# Substitutions in an antibody Fv against an HTH marR-type domain-containing protein

The target was an HTH marR-type domain-containing protein from Alphaproteobacteria.

Target sequence: MADLLDRVAQTSSRPRYAFMVLSLIAEIARPDGSAGPFILREGRTTLLRDWLCDALAPMGARDPKRLMLAEKVRLDLLSSGRAPAEPAAAQAVIAAEVHERIRKSGKTNLSRAVSELVQAGLVRRHYQGFRVDHQNRGAGRHAVYTLVGGARCLMGRSAAMHQPAPPGRSETRQGELRLN

Starting heavy and light chains, each numbered sequentially: VH: EVQLQESGPSLVKPSQTLSLTCSVTGDSEKYLRRSWIRKFPGNKLEYMGYITYEGDTFYHPSLKSRISITRDTSKNQYYLQLNSVTTEDTATYYCARGLNDYWGQGTSVTVSS VL: DIVLTQSPATLSVTPGDSVSLSCRASQSVDDDLHWYQQKSHESPRLLIKYADERASGIPSRFSGSGSGTDFTLSINSVETEDFGMYFCQQIDDEPFTFGGGTKLEIK

Here is the predicted structure of the unmutated complex.
């Protein structure tokens, strides 16, 4: 654990965020350490990257930053002539664009954090799914993230923390993962 | 102050094994992966593979049957072995840190009878 | 393998000109694209990481932009030390392929 924290701090521009990404992947990973490209939660199938972005999203509906973004979007749409004249339709277009910008920002933050973790040898990344055609290349990409190296210690810790064992379950201690 | 330096033979005969060493000094980021990359005549770069701090490797699929990347962490050295070379393996070989912020000076290898 | 296509293959300019170099990926690589400079008889040097972030010690006349499949390296007011080869590399999906390069040469 200490080596993992040091390794993340050494290679990530946002160590706390990167560690949260690792922890979330460990929560849903298969026994081989891989997660994605889809996850199933509460009967709902979601792309791994979308789920991670949602779990890491910092803004609620009343967050000042979200309100500021909504106003910026409104001004941008008006200046470009893309806002519908009807107020209800204009509000729907603004709301859709706000969601799109938040999603893009969250995916950018996630992508850079994962790339830093790949550089650190803690995540291996590859893609599954259908080929993407010309204009929307990347839109259908289905990422698989696999915990590797020292990051695998989080899988054992997550299993141990899934349900804290009562005294009679002390034998449920997970096999301790090798650390560097 | 990070320095990477490749060493090994400059001439290898076809069907022989190419063996190169990467020596690293001044690097405090010991957890970063180490890459081998080569540049063919004509300026084409090929990513050959990497080794992680834990010793896990990736090899380019076209090389997988004949490449080996290993390390000695106590010497801070990384090794490339490429078996059964042909003239198509003539290139300048580089080791690099991470993906890929520091590169060695490169070593030119010619495969020729 | 993700194919990176760089254009133009050769770009002849006079010092002081501003230029743009293109790298196009065969599929989206998000912003996982790096740019390198390689001068004659030197090793490649990392210029831009993650499409738009200058590496340490790189002059501000270099900038990168793009995401997905289309990427641009811009050099404002080319200096004599900038002539050489420029390569892009994607680090999105293994193998981490390189583009074919653009040669920046003096006119």
């Amino acid at each position: 654990m200490a080596d993992l924290l040091d390794r993340v701090a050494q290679t990530s521009s946002r160590p706390r965020y990167a560690f949260m990404v690792l922890s979330l992947i460990a929560e849903i990973a298969r026994p081989d350490g891989s997660a994605g490209p889809f996850i199933l939660r509460e009967g709902r199938t979601t792309l791994l990257r979308d789920w991670l972005c949602d779990a890491l999203a910092p803004m609620g509906a009343r967050d000042p930053k979200r309100l500021m973004l909504a106003e910026k979007v409104r001004l941008d749409l008006l200046s470009s002539g893309r806002a519908p004249a009807e107020p209800a339709a204009a509000q729907a277009v603004i709301a859709a664009e706000v969601h799109e910008r938040i999603r893009k920002s969250g995916k950018t933050n996630l992508s850079r954090a994962v790339s830093e973790l790949v550089q650190a040898g803690l995540v291996r990344r590859h893609y599954q799914g259908f080929r993407v055609d010309h204009q929307n290349r990347g839109a259908g990409r289905h990422a698989v993230y696999t915990l590797v190296g020292g990051a695998r210690c989080l899988m054992g810790r997550s299993a141990a923390m899934h349900q804290p064992a009562p005294p009679g379950r002390s034998e449920t201690r997970q096999g301790e993962l090798r650390l560097n | 102050e990070v320095q990477l330096q490749e060493s090994g033979p400059s001439l290898v005969k076809p069907s022989q094994t190419l063996s190169l060493t990467c020596s690293v000094t001044g690097d405090s980021e010991k957890y970063l992966r180490r890459s081998w990359i080569r540049k063919f005549p004509g300026n084409k770069l090929e990513y050959m593979g990497y080794i992680t701090y834990e010793g896990d490797t990736f090899y380019h699929p076209s090389l997988k049957s004949r490449i080996s990347i290993t390390r000695d962490t106590s010497k801070n050295q990384y090794y490339l072995q490429l078996n059964s070379v042909t003239t198509e393996d003539t290139a300048t070989y580089y080791c690099a840190r991470g993906l890929n912020d520091y590169w060695g000076q490169g070593t030119s290898v010619t495969v020729s009878s | 393998d993700i194919v990176l296509t760089q254009s133009p293959a050769t770009l002849s300019v006079t010092p002081g000109d501003s230029v743009s170099l293109s790298c196009r990926a065969s599929q989206s690589v998000d912003d996982d694209l790096h740019w390198y400079q390689q001068k004659s008889h030197e090793s490649p040097r990392l210029l831009i990481k993650y499409a738009d972030e200058r590496a340490s010690g790189i002059p501000s006349r270099f900038s990168g932009s793009g995401s997905g499949t289309d990427f641009t390296l811009s050099i404002n007011s080319v200096e004599t030390e900038d002539f050489g080869m420029y390569f892009c590399q994607q680090i999105d999906d293994e193998p981490f392929t390189f583009g074919g390069g653009t040669k920046l040469e003096i006119k």

All structures and binding effects here were inferred by computation rather than observed.

## Trial 1: aspartate in place of heavy Glu54, tyrosine in place of heavy Leu99

Heavy Glu54 (CDR-H2) formed a salt bridge with target Arg7, packed against target Gly149 and hydrogen-bonded to the target Gly150 backbone. Heavy Leu99 (CDR-H3) only grazed target Val118 and Gln119. The modelled interface was more stable after the substitutions, and the variant became the working design.

Heavy Asp54 kept the glutamate's contacts, while heavy Tyr99 lay against target Gln119 and hydrogen-bonded to it through its own backbone. Heavy Tyr31 gained a hydrogen bond to target Asp6. The closer fit at position 99 may have helped, but neither substitution was tested alone.

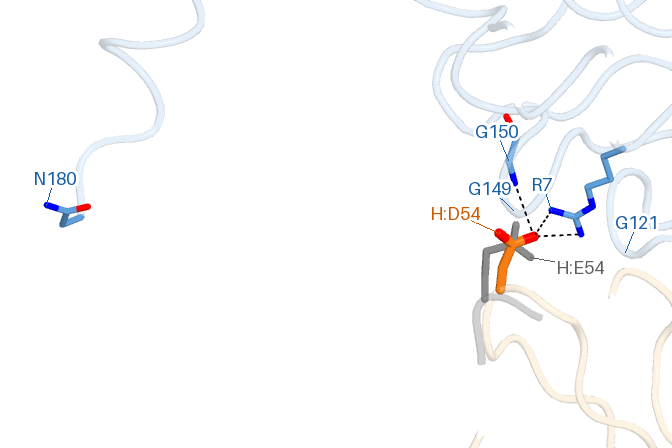
Aspartate in place of heavy Glu54 near target Arg7, Gly149 and Gly150, with the old side chain gray, the new one orange and target residues blue. These views use one predicted model apiece and draw its polar contacts as dashes; the text counts only contacts that most of the models share.

## Trial 2: aspartate in place of heavy Tyr31, glutamate in place of heavy Tyr53

Heavy Tyr31 (CDR-H1) hydrogen-bonded to target Asp6 and rested on target Arg7 and Gln10. Heavy Tyr53 (CDR-H2) also lay against that arginine. Predicted affinity fell sharply, and the working design was retained.

The variant could not be placed reliably. Carboxylates probably could not replace the rings' packing, and one may have been repelled by target Asp6.

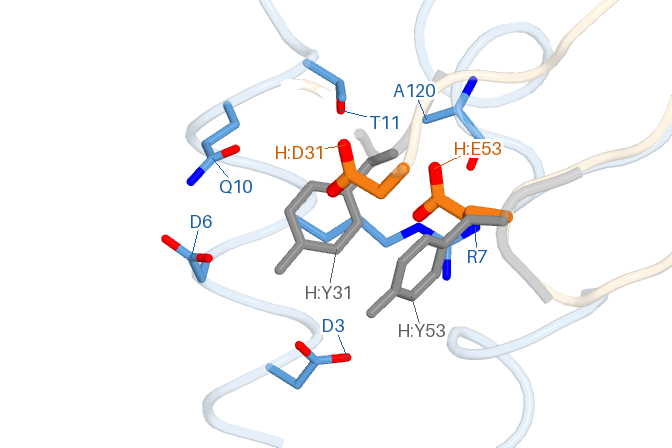
Heavy Asp31 and Glu53, overlaid on the earlier pose, near target Asp6, Arg7 and Gln10.

## Trial 3: phenylalanine in place of heavy Leu32, tryptophan in place of heavy Tyr53, leucine in place of light Glu53

Heavy Leu32 (CDR-H1) packed against target Thr11 and Gln119, and heavy Tyr53 against target Arg7. Light Glu53 (CDR-L2) formed a salt bridge with target Arg112. Computed binding was much weaker than the working design's, and the variant was dropped.

No dependable pose emerged. Crowding by the larger rings or loss of the salt bridge could have been responsible.

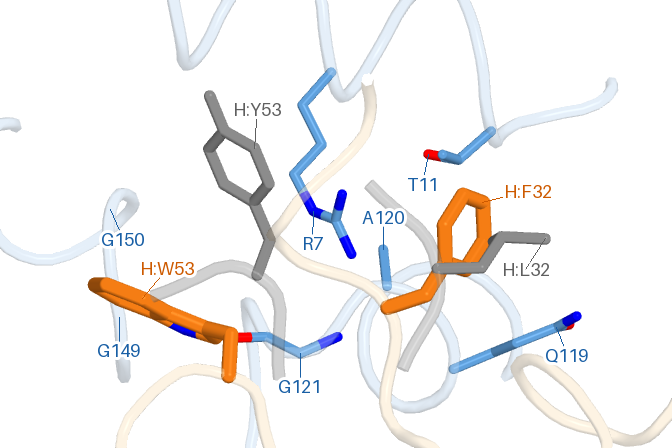
Heavy Phe32 and Trp53 near target Arg7, Thr11 and Gln119.

## Trial 4: glutamine in place of heavy Tyr53, tyrosine in place of light Ser28, glutamine in place of light Glu94

Heavy Tyr53 lay against target Arg7, the backbone of light Ser28 (CDR-L1) hydrogen-bonded to target Arg141, and light Glu94 (CDR-L3) paired with target Arg124. Predicted affinity went down, so the working design stood.

Light Tyr28 packed against target Asn136, Gly138 and Arg141, but both glutamines made only marginal contact. The new packing apparently did not offset the lost ring, hydrogen bond and salt bridge.

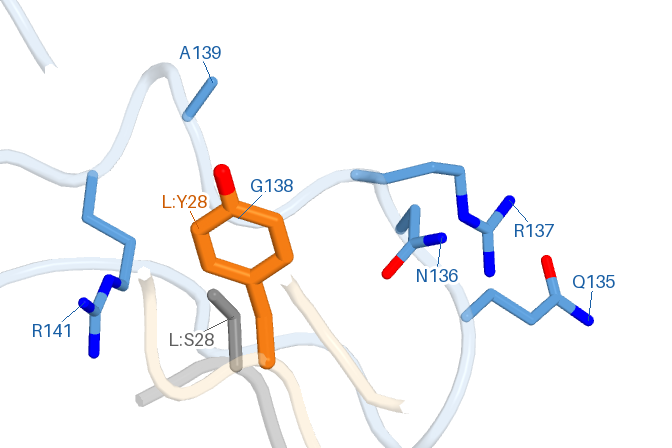
Tyrosine in place of light Ser28 near target Asn136, Gly138 and Arg141.

## Trial 5: arginine in place of light Val29, glutamate in place of light Asp92

Light Val29 (CDR-L1) brushed target Arg141. Light Asp92 (CDR-L3) formed a salt bridge with that arginine, hydrogen-bonded to target Arg125 through its backbone, and bonded to and packed against target Tyr127. The modelled interface was about as stable as before, and neither substitution was kept.

Light Glu92 retained only the tyrosine contacts, and light Arg29 brought a like charge near target Arg141. These changes did not explain the neutral result.

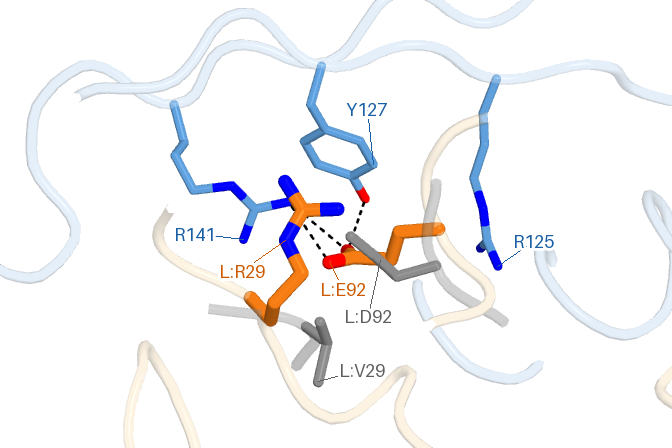
Light Glu92 and Arg29 near target Arg125, Tyr127 and Arg141.

## Trial 6: tyrosine in place of heavy Asp54

Heavy Asp54 linked target Arg7 to the loop at target Gly149 and Gly150. Expected affinity dropped far below that of the working design, which was retained.

The variant had no reliable pose. A bulky, neutral ring could not form the salt bridge and may have fitted poorly against the loop.

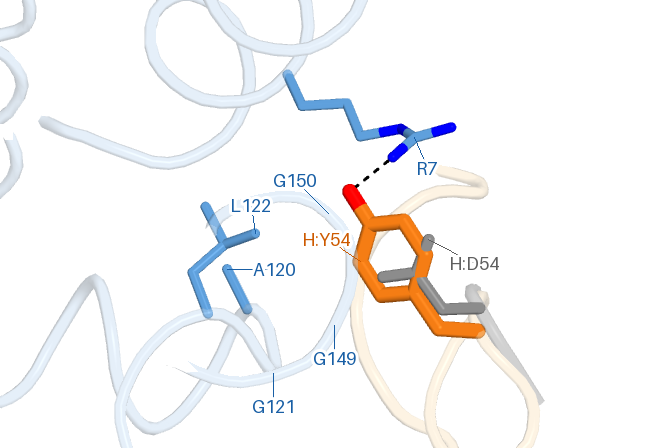
Tyrosine in place of heavy Asp54 near target Arg7, Gly149 and Gly150.

## Trial 7: serine in place of heavy Gly98, glutamate in place of light Ser28, glutamine in place of light Val29

Heavy Gly98 (CDR-H3) scarcely reached target Gln119. The light Ser28 backbone bonded to target Arg141, which light Val29 grazed. Predicted binding was on par with the working design's, and the variant was set aside.

Heavy Ser98 and Arg33 gained hydrogen bonds to target Gln119. Light Glu28 kept the backbone bond and touched target Ala139, while light Gln29 stayed marginal. The new bonds may merely have replaced bonds to water.

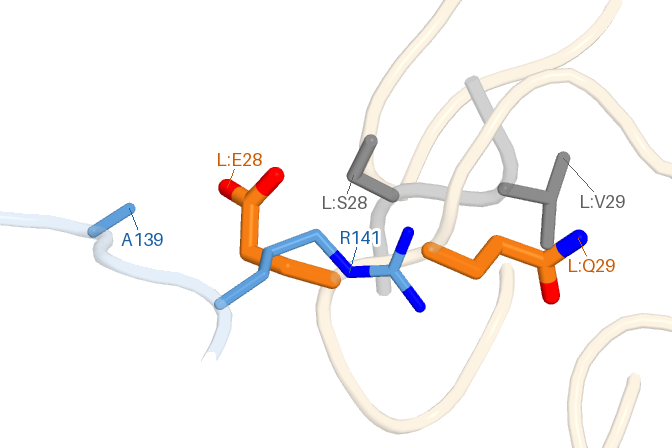
Light Glu28 and Gln29 near target Ala139 and Arg141.

## Trial 8: glutamine in place of heavy Leu32, histidine in place of heavy Tyr99

Heavy Leu32 and Tyr99 both packed against target Gln119, the leucine also meeting target Thr11. Computed affinity stayed roughly flat, and the working design was unchanged.

Heavy His99 preserved the packing and backbone hydrogen bond, whereas heavy Gln32 made only faint contact. The leucine's packing therefore seemed dispensable in this combination.

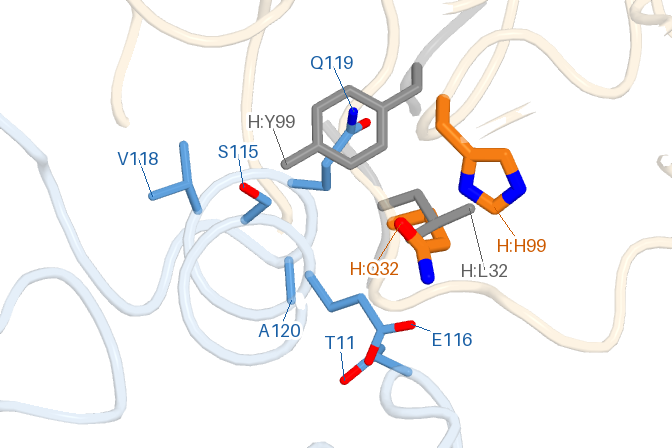
Heavy His99 and Gln32 near target Thr11 and Gln119.

## Trial 9: leucine in place of light Asp32

Light Asp32 (CDR-L1) hydrogen-bonded to target Ser111 and Ser115 and formed a salt bridge with target Arg125. The interface was predicted to be more stable with leucine, and this variant became the working design.

Light Leu32 only skimmed those residues. Light Asp92 took up the salt bridge with target Arg125 and heavy Tyr99 reached target Val118, although light Asp30 lost its bridge to target Arg141. The old aspartate may have cost more to strip of water than its bonds returned.

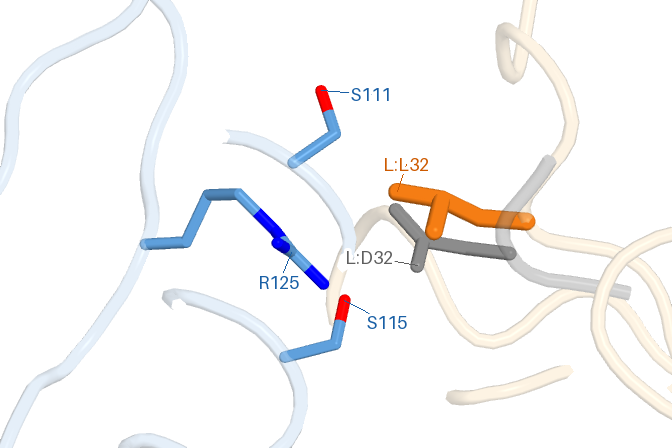
Leucine in place of light Asp32 near target Ser111, Ser115 and Arg125.

## Trial 10: isoleucine in place of heavy Asp54, phenylalanine in place of light Asp30, glutamate in place of light Asp52

Heavy Asp54, light Asp30 (CDR-L1) and light Asp52 (CDR-L2) formed salt bridges with target Arg7, Arg49 and Arg112, respectively. Predicted affinity decreased greatly, and the variant was discarded.

Its placement was uncertain. Removing two acids that faced arginines was a likely cause, and trial 6 suggested that the loss at heavy position 54 could have sufficed.

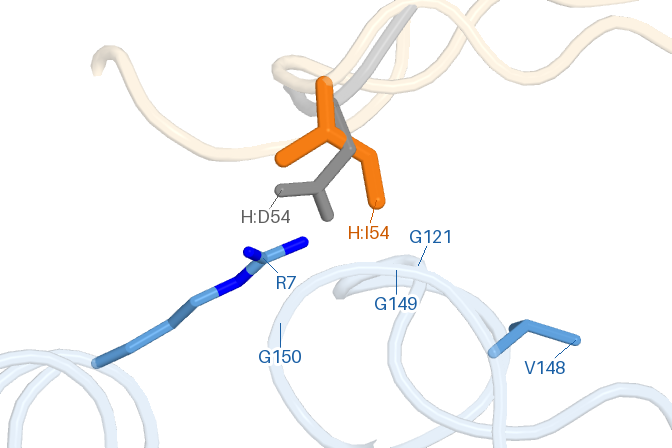
Isoleucine in place of heavy Asp54, overlaid on the earlier pose, near target Arg7, Gly149 and Gly150.

## Trial 11: tryptophan in place of heavy Arg33, aspartate in place of light Glu94

Heavy Arg33 (CDR-H1) packed against target Gln119 and shared a backbone-to-backbone hydrogen bond with it. Light Glu94 paired with target Arg124. Modelled binding was comparable to that of the working design, which stayed in place.

Heavy Trp33 kept those contacts and covered target Val118, which heavy Tyr99 no longer packed against. The shorter light Asp94 lost the salt bridge. Gains and losses may have cancelled.

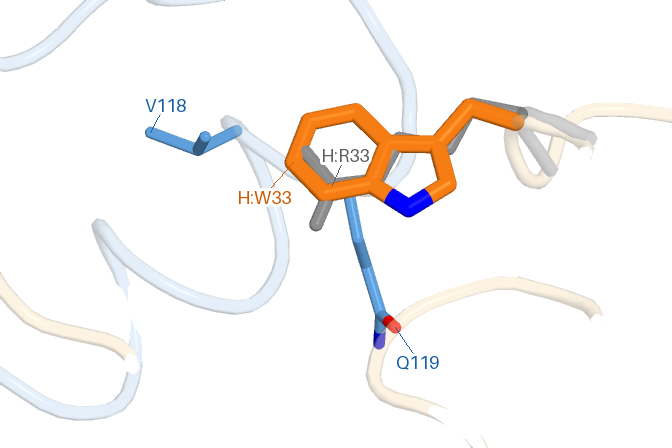
Tryptophan in place of heavy Arg33 near target Val118 and Gln119.

## Trial 12: asparagine in place of heavy Asp54

Heavy Asp54 still paired with target Arg7 and bonded to the target Gly150 backbone. Predicted affinity went steeply down, and the substitution was not kept.

No credible pose was found. Asparagine is nearly the same size as aspartate but neutral, which pointed to charge as the requirement here.

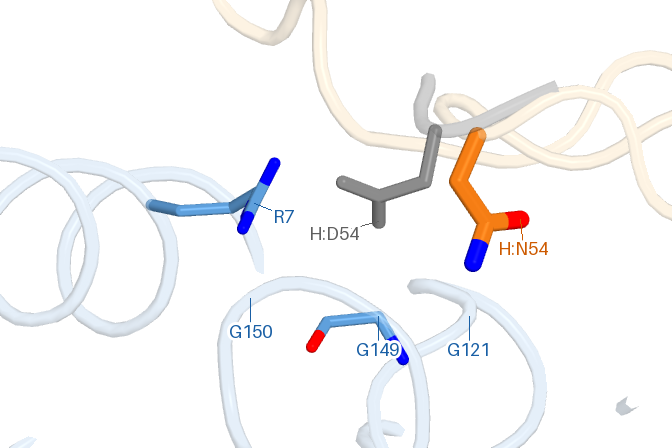
Asparagine in place of heavy Asp54 near target Arg7, Gly149 and Gly150.

## Trial 13: asparagine in place of heavy Arg33, leucine in place of light Tyr50

Heavy Arg33 contacted target Gln119. Light Tyr50 (CDR-L2) packed against target Arg112 and Ser115, its backbone bonding to the arginine. The modelled interface was far less stable, and the working design was retained.

Heavy Asn33 kept the arginine's contacts and bonded to the target Val118 backbone. Light Leu50 lost the target Ser115 packing, heavy Tyr31 its bond to target Asp6, and heavy Tyr99 its target Val118 contact. Smaller side chains may have loosened the fit, but the contacts did not explain so large a drop.

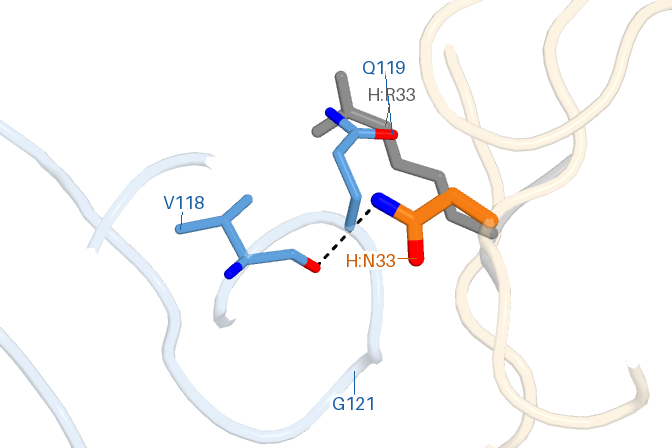
Asparagine in place of heavy Arg33 near target Val118 and Gln119, with the old binder overlaid on the new pose.

## Trial 14: asparagine in place of heavy Glu29, phenylalanine in place of heavy Arg33, serine in place of light Asp31

Heavy Glu29 (CDR-H1) grazed target Gln10, heavy Arg33 contacted target Gln119, and light Asp31 (CDR-L1) formed a salt bridge with target Arg112. Predicted affinity increased, and all three substitutions entered the working design.

Heavy Asn29 bonded to the target Gln10 backbone. Heavy Phe33 kept the arginine's contacts and replaced heavy Tyr99 against target Val118. Light Ser31 gave up the salt bridge and light Tyr50 lost some contacts, while light Asp30 bonded to target Ser111. An aromatic ring plausibly suited the nonpolar valine, but no substitution could be credited individually.

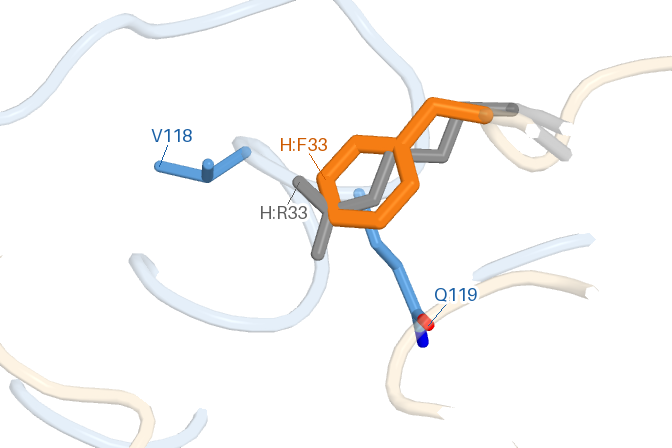
Phenylalanine in place of heavy Arg33 near target Val118 and Gln119.

## Trial 15: glycine in place of heavy Asp56, serine in place of heavy Tyr99

Heavy Asp56 (CDR-H2) skimmed target Val148 and Gly149. Heavy Tyr99 packed against and hydrogen-bonded to target Ser115 and Gln119. Computed binding was about level with the working design's, and the variant was not adopted.

Heavy Gly56 made no lasting contact, and heavy Ser99 kept only the target Gln119 contacts. As with histidine earlier, the backbone bond survived, suggesting that it mattered more than the ring.

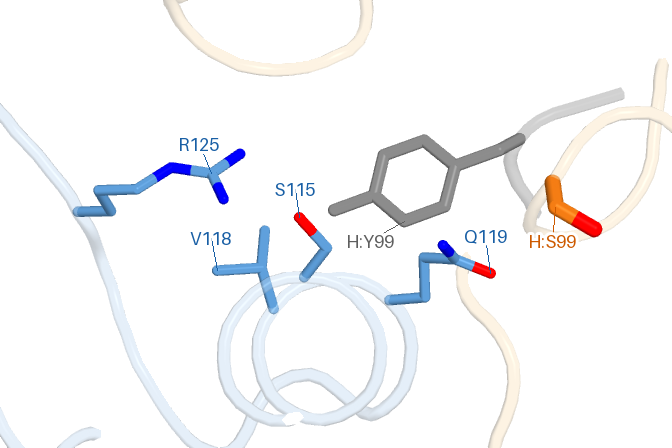
Serine in place of heavy Tyr99 near target Ser115, Val118 and Gln119.

## The resulting design

The best design came from trial 14. It carried heavy Asn29, Phe33, Asp54 and Tyr99 with light Ser31 and Leu32. Its interface was modelled with confidence, and its predicted binding far exceeded that of the starting design.

Final sequences: VH: EVQLQESGPSLVKPSQTLSLTCSVTGDSNKYLFRSWIRKFPGNKLEYMGYITYDGDTFYHPSLKSRISITRDTSKNQYYLQLNSVTTEDTATYYCARGYNDYWGQGTSVTVSS VL: DIVLTQSPATLSVTPGDSVSLSCRASQSVDSLLHWYQQKSHESPRLLIKYADERASGIPSRFSGSGSGTDFTLSINSVETEDFGMYFCQQIDDEPFTFGGGTKLEIK

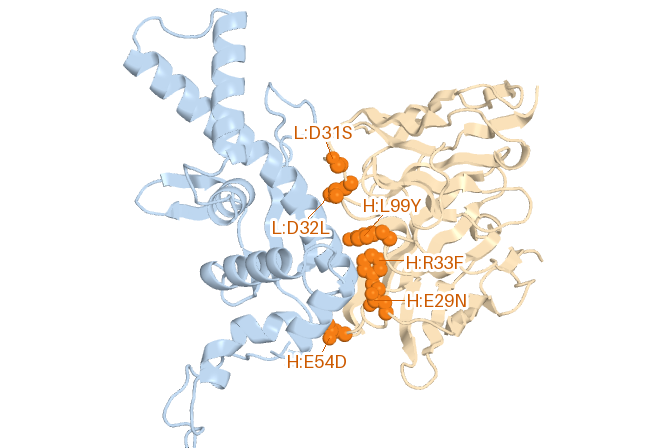
The final complex, with the target pale blue, the binder pale orange and side chains differing from the start as orange spheres.

## What the predictions favored

The clearest preference was for an acid at heavy position 54, facing target Arg7 and the Gly150 backbone. The best design surrounded that arginine with heavy Tyr31 and Tyr53, and met target Val118 and Gln119 with an aromatic ring at heavy position 33 and backbone bonds from heavy positions 33 and 99. The latter accepted several side chains.

Light Asp30, Glu53, Asp92 and Asp93 paired with target Arg49, Arg112, Arg125 and Arg141, respectively, although none was tested alone. Not every salt bridge helped, since leucine was favored over aspartate at light position 32.

The predictions argued most strongly against neutral residues at heavy position 54. Replacing heavy Tyr31, heavy Tyr53 or light Tyr50 also appeared risky, though that evidence came only from combined substitutions.